Engineer: The target is a YCII-related domain-containing protein: MSMWLTLVKTDPARAEEVRRTPDSAAALLDDESSSDAHGEDFRALGDIAEGRAEAEEGTVDWMDVYPALAQATGEGCTALEGDHGHDYVFVLTAAEVAAVTTGLAAEGWTGFLEIARFYEAAATEGRAVVGGIA

The starting design is a 69-residue minibinder: SRPPSKIELMFAAKEEYKAVRAAIGGVEPFLLRKEFLEELDKLPEDSPEKEELFNRFLEKLKKLAEENN

This is the structural model for those sequences.
Amino acid sequence: MSMWLTLVKTDPARAEEVRRTPDSAAALLDDESSSDAHGEDFRALGDIAEGRAEAEEGTVDWMDVYPALAQATGEGCTALEGDHGHDYVFVLTAAEVAAVTTGLAAEGWTGFLEIARFYEAAATEGRAVVGGIA
Amino acid sequence: SRPPSKIELMFAAKEEYKAVRAAIGGVEPFLLRKEFLEELDKLPEDSPEKEELFNRFLEKLKKLAEENN
Repeated sequence: MSMWLTLVKTDPARAEEVRRTPDSAAALLDDESSSDAHGEDFRALGDIAEGRAEAEEGTVDWMDVYPALAQATGEGCTALEGDHGHDYVFVLTAAEVAAVTTGLAAEGWTGFLEIARFYEAAATEGRAVVGGIA
Repeated sequence: SRPPSKIELMFAAKEEYKAVRAAIGGVEPFLLRKEFLEELDKLPEDSPEKEELFNRFLEKLKKLAEENN
């Protein structure tokens, strides 16, 4: 099954607007040509994480081995409730983005995954992130 | 009114799995979820069997939680 992950770094106020008015998420997520957007194969990220976790720890849930990557991809997040018109949407505050960025470095993803570079930029800019999986 | 998508079922299954794993630990809830995801992947998006498969997964999780209680 092919699944596409879209991440958008955005100002903290805009991310809080998405929490209050979930249908506003579509305007951010549907503009994939924006310089603030990052798109990636969600399934491929999960396969990489699962394979690495199995090699290191055996039969385990990779989200327990790599909680920062789980949060970065939305799989470790709580779904945004409300009528946003998408299959799965999540929101990370600027503080959560900073914590995820630190965690991705500690998990050894910096320099290997493009998503780690995206989160580093978002953290440096003091931004929140809105993500969607379709 | 419309049937849930495979992605929606995937994330609903994640929430149910996390609740059971938090309660009983171990690898079995993880293996049940993995089996469910592998079987779901084989089904066409418009397959009526998606929800039946999800309900069987929920039933297996419930039995597992009861056996460890």

How does it sit?

Analyst: Every structure and binding outcome here is a computed prediction, not a measurement. On the binder's first helix, Ile7, Met10 and Phe11 cover a patch including target Met3, Phe42 and Tyr88, while Lys14 and Arg21 reach acidic regions. On its second helix, Phe30 rests against the target's Thr59–Asp61 loop, and Arg33, Lys34 and Asp41 form salt bridges.

Engineer: Can you tell me whether the binder swap M10E damages the interface?

Analyst: Yes, predicted binding suffers badly. Met10 lies against target Met3 and Phe42, and the mutant has no reliable placement. A negative charge probably suits that greasy patch poorly.

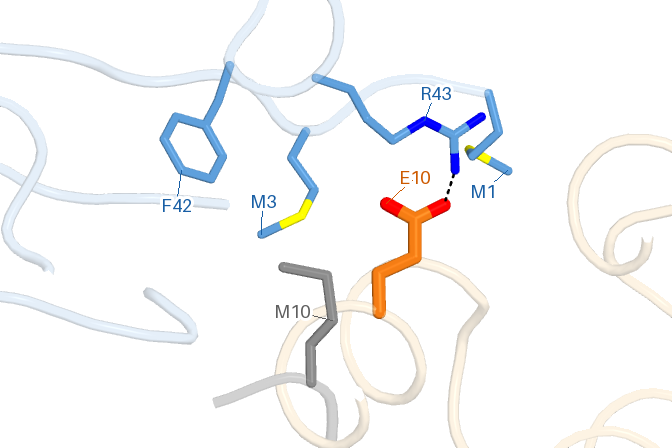
M10E, with the old side chain gray, the new one orange, and target Met3 and Phe42 among the blue residues. Only one of the repeated predictions is pictured each time, with dashes for its possible hydrogen bonds; some don't hold up in repeat predictions, and the text doesn't count them.

Engineer: Up, down, or flat: binding after S5E with R33Y?

Analyst: Sharply down, in the prediction. Ser5, in a binder loop, hydrogen-bonds to target Asp87, and Arg33 pairs with target Glu75. No convincing complex forms with both replaced, and neither swap can be singled out.

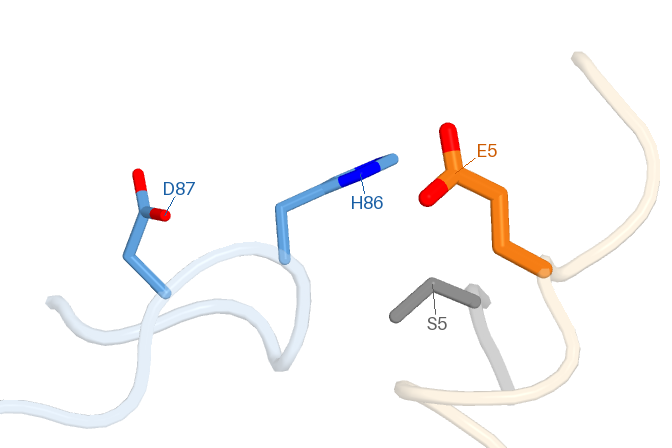
S5E near target His86 and Asp87.

Engineer: Answer with up, down, or flat: how does F30W affect binding?

Analyst: Flat, as modelled. Tryptophan keeps contact with target Val60 and Asp61, trading Thr59 for a hydrogen bond to Val60's backbone. Another aromatic ring seems acceptable, but the start remains our reference, the best design so far.

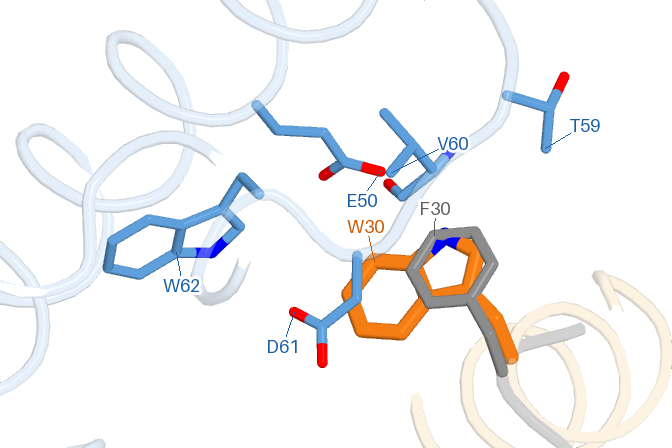
F30W beside target Thr59, Val60 and Asp61.

Engineer: Could R33Y alone weaken the interaction?

Analyst: Yes, it is predicted to. The salt bridge to target Glu75 goes, and tyrosine only grazes that residue and Met63. Binder Lys14 also loses hydrogen bonds. The charge pair probably helps seat this region.

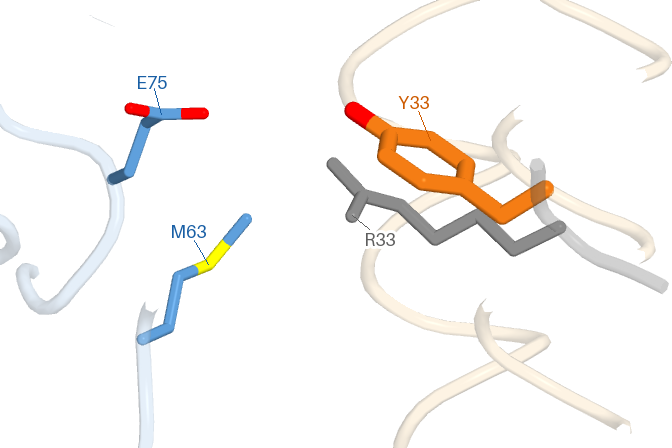
R33Y near target Met63 and Glu75.

Engineer: Does F30K damage the interface?

Analyst: Yes, computed binding suffers. Lysine gains a salt bridge to target Glu50 and a hydrogen bond to Val60's backbone, but these apparently cannot replace the ring's packing against the loop.

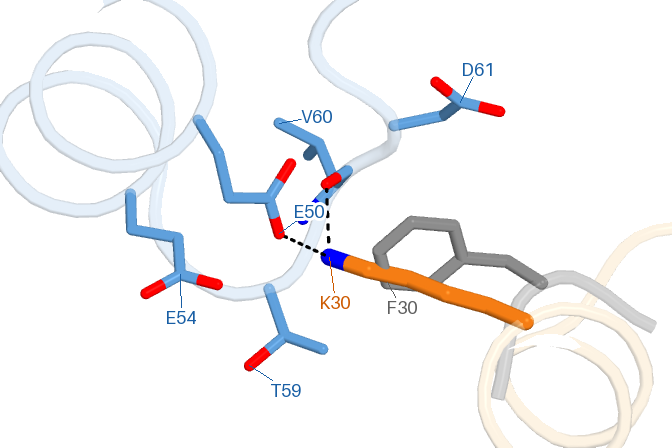
F30K with target Glu50 and Val60.

Engineer: Up, down, or flat after F30R?

Analyst: Predicted binding is far down. Arginine still lies against target Val60 and Asp61 but loses Thr59. This again suggests a preference for a ring, though the contacts don't explain so large a drop.

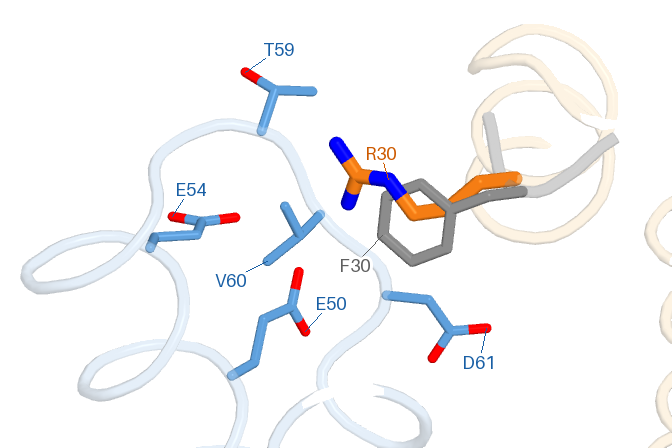
F30R beside target Thr59, Val60 and Asp61.

Engineer: Which way does S5L with Y17E move binding?

Analyst: Steeply down, by prediction. The original residues hydrogen-bond to target Asp87 and Asp61, respectively, and the mutant finds no dependable fit. Glutamate may repel Asp61, but the swaps' effects aren't separated.

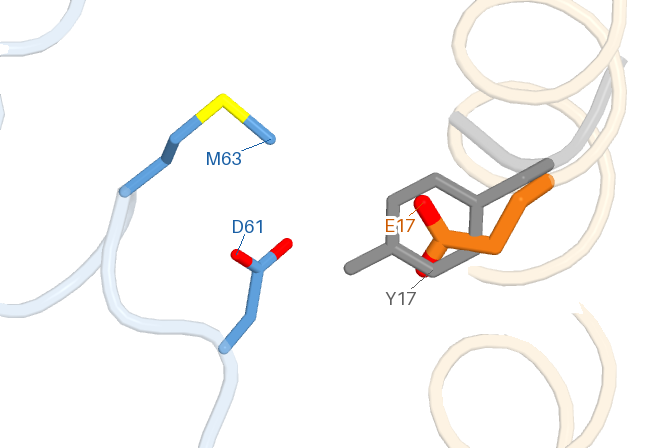
Y17E near target Asp61 and Met63.

Engineer: Could V27G with R33H weaken the interaction?

Analyst: Yes, severe weakening is expected. Val27 only brushes target Thr59, while Arg33 pairs with target Glu75, and neither replacement keeps a lasting contact. The lost bridge may matter, and glycine may loosen the second helix.

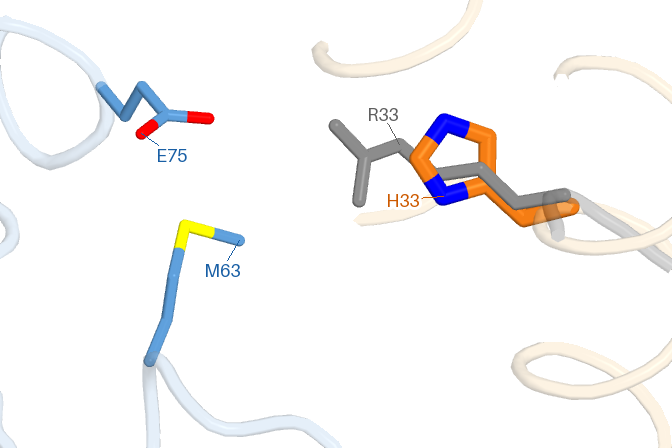
R33H near target Met63 and Glu75.

Engineer: Would R21K with F30Y damage the interface?

Analyst: No, predicted binding benefits, and this mutant becomes the reference. Lys21 preserves the bridges to target Asp61 and Asp64. Tyr30 lies against target Val60, Asp61 and Trp62 and hydrogen-bonds to Glu50. A ring with a polar tip plausibly suits this acidic edge, though either swap could contribute.

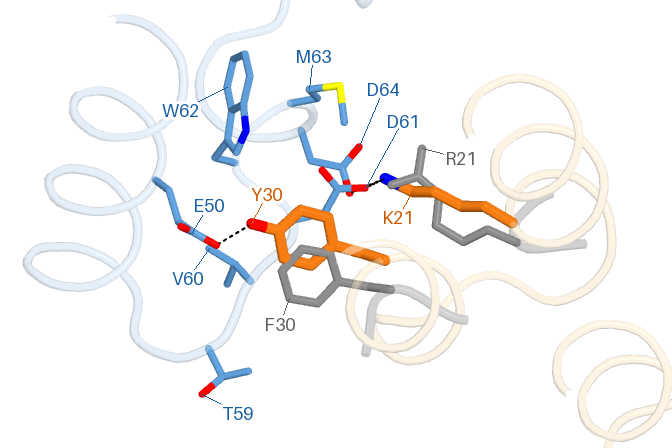
F30Y and R21K with target Glu50, Asp61, Trp62 and Asp64.

Engineer: Up, down, or flat: binding after I7Q with K14R?

Analyst: Up, as computed, and both carry forward. Gln7 gives up packing on target Met3 and Ala134 for a hydrogen bond to Asp87. Arg14 keeps lysine's bonds to target Tyr88 and the Cys77 backbone, adding backbone bonds to Gly74 and Glu75 and a Glu75 salt bridge. Arginine's broad, donor-rich end may suit that loop, but the credit belongs to the pair.

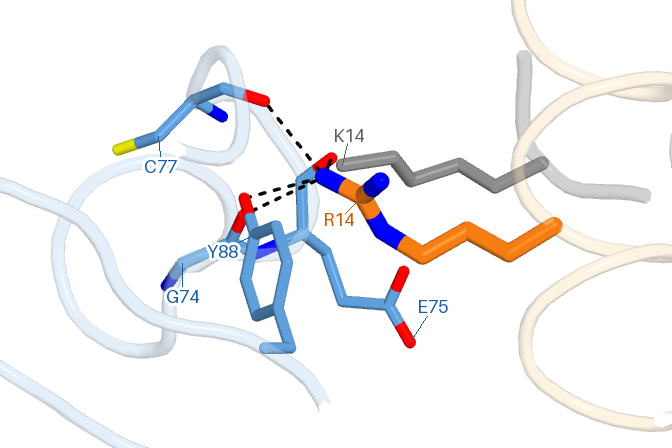
K14R with target Gly74, Glu75, Cys77 and Tyr88.

Engineer: Does R14Y send binding up or down, or leave it flat?

Analyst: Down, in the prediction. Tyrosine rests against target Met63, Glu75 and Tyr88 and still bonds to the loop's backbone, but loses the salt bridge. Positive charge seems more useful here than extra packing.

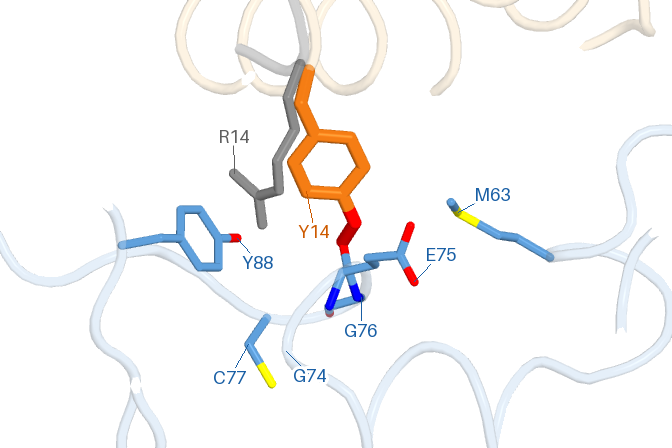
R14Y with target Met63, Glu75, Gly76 and Tyr88.

Engineer: Could K21H with Y30K weaken the interaction?

Analyst: Yes, modelled binding falls greatly, leaving no trustworthy pose. The mutant removes both the lysine bridging target Asp61 and Asp64 and the tyrosine bonded to target Glu50, plausibly undoing neighbouring anchors together.

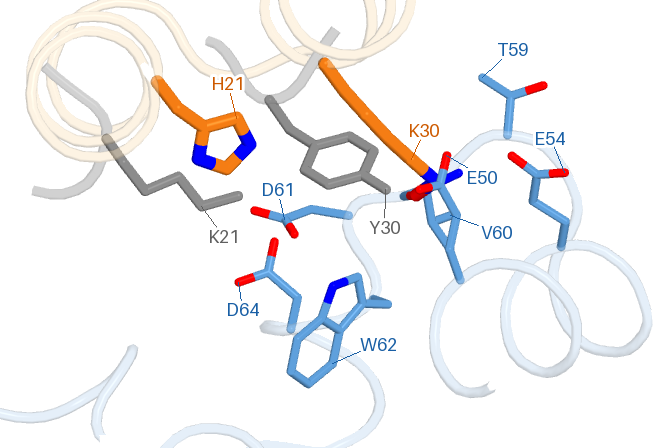
Y30K and K21H near target Glu50, Asp61 and Asp64.

Engineer: Can you tell me whether M10W harms the interface?

Analyst: No, it is predicted to help, and it joins the reference. Methionine touches target Met1, Met3 and Arg43, while tryptophan keeps those and adds Phe42 and Glu75. The larger ring probably fills the patch better.

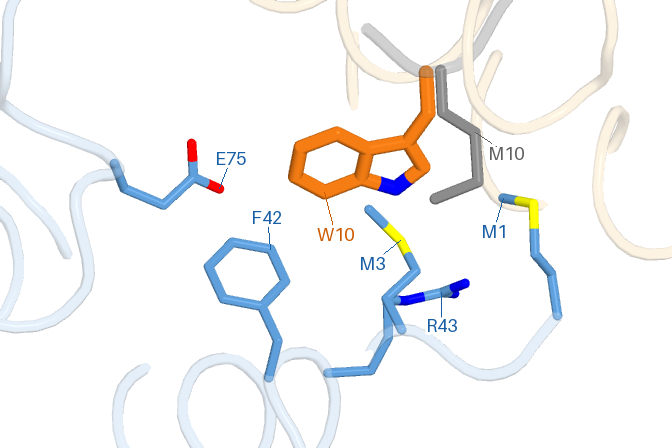
M10W among target Met1, Met3, Phe42, Arg43 and Glu75.

Engineer: Up, down, or flat after K18A?

Analyst: Far down, as modelled. Lys18, on the first helix, hydrogen-bonds to the backbone of target Cys77, whereas alanine holds no contact. Binder Arg14 also loses target Gly74 and Tyr88, so the lysine may steady its neighbour.

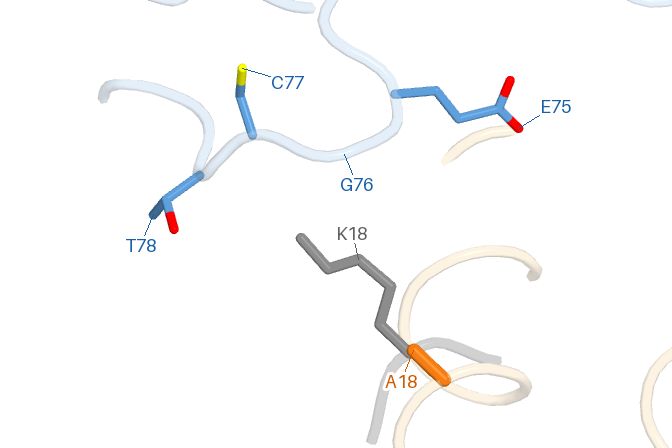
K18A beside the target's Glu75–Thr78 loop.

Engineer: How does F11M with K34A affect binding?

Analyst: Predicted binding drops steeply, with no credible placement. Phe11 nestles among target Met3, Asp87, Tyr88 and Ile133, and Lys34 pairs with target Glu50. Losing the ring, the charge or both could be responsible.

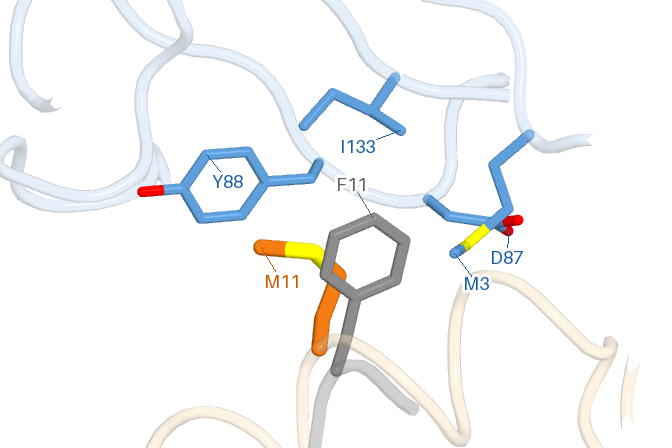
F11M among target Met3, Asp87, Tyr88 and Ile133.

Engineer: Could Q7I weaken the interaction?

Analyst: Yes, a large loss is predicted. Restoring isoleucine regains contact with target Ala134 but forfeits glutamine's hydrogen bond to Asp87, and binder Trp10 loses target Glu75. This isolates Gln7 as valuable in the current reference, probably through that bond.

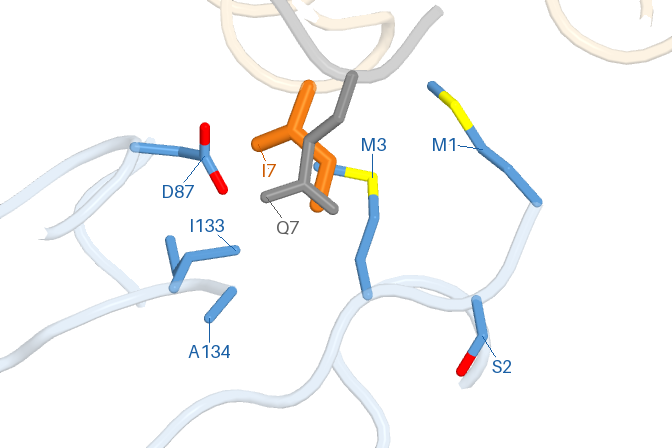
Q7I near target Met3, Asp87 and Ala134.

Engineer: Does W10Q with F11R damage the interface?

Analyst: Yes, computed binding suffers. Both new side chains hydrogen-bond to target Asp87, but the rings' contacts with target Phe42, Tyr88 and Ile133, among others, disappear. The polar bonds apparently don't repay the combined loss of packing.

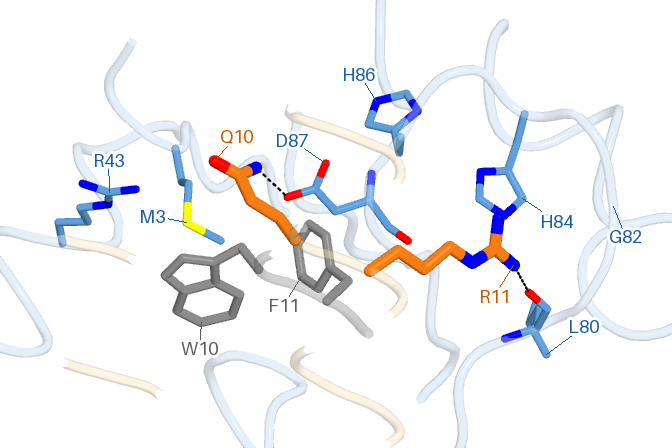
F11R and W10Q near target Met3, His86 and Asp87.

Engineer: Up, down, or flat: binding after K21H alone?

Analyst: Sharply down, by prediction. Bridges to target Asp61 and Asp64 give way to a hydrogen bond to Asp64. Histidine is shorter and mostly neutral, likely a poor match for paired acids.

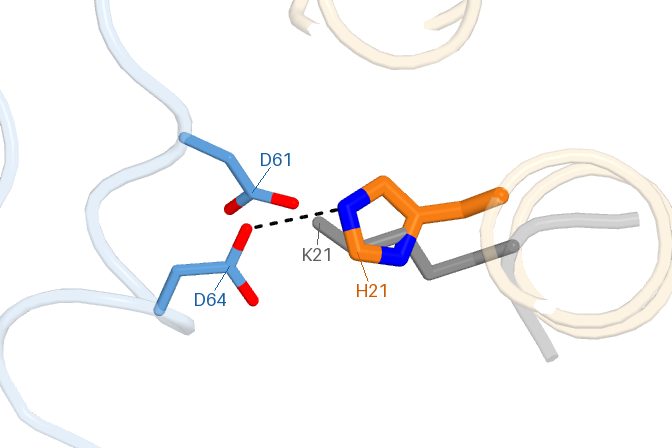
K21H with target Asp61 and Asp64.

Engineer: Answer with up, down, or flat: what does W10R do?

Analyst: Predicted binding is about flat, so the reference keeps tryptophan. Arginine retains target Met3 and loses the ring's other contacts, but forms a salt bridge with target Asp87, which may compensate.

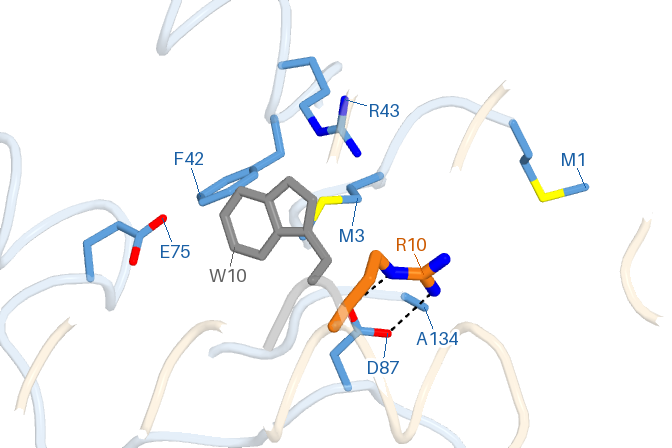
W10R with target Met3, Phe42 and Asp87.

Engineer: Which design is best overall?

Analyst: The one carrying I7Q, M10W, K14R, R21K and F30Y: SRPPSKQELWFAAREEYKAVKAAIGGVEPYLLRKEFLEELDKLPEDSPEKEELFNRFLEKLKKLAEENN

Its predicted binding is far better than the start's, and its interface is modelled with confidence.

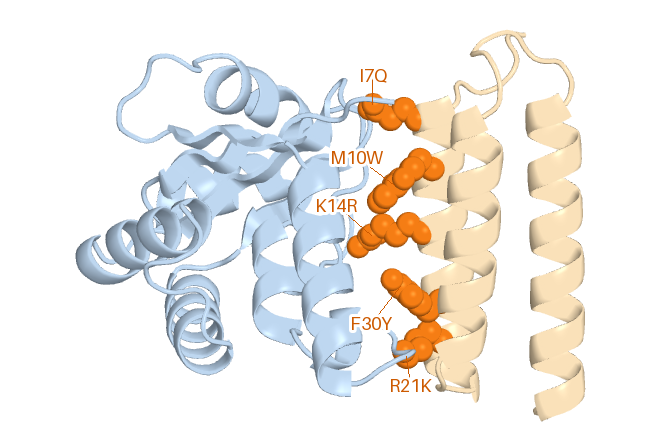
The final complex, with the target pale blue, the binder pale orange and the changed side chains as orange spheres.

Engineer: What does this target want from a binder?

Analyst: The predictions favor aromatic packing flanked by long, positive side chains. On the first helix, that means Gln7 bonding to target Asp87, Arg14 and Lys18 gripping the loop around target Glu75, and Lys21 bridging target Asp61 and Asp64. Binder position 10 takes tryptophan or arginine about equally well. On the second helix, they favor a ring at 30 and Arg33 facing target Glu75. Binder Phe11, Tyr17 and Lys34 look worth keeping, though that evidence comes only from paired swaps.

They disfavor glutamate at binder position 10, isoleucine at 7, lysine or arginine at 30, and giving up the positive charge at 14, 18, 21 or 33.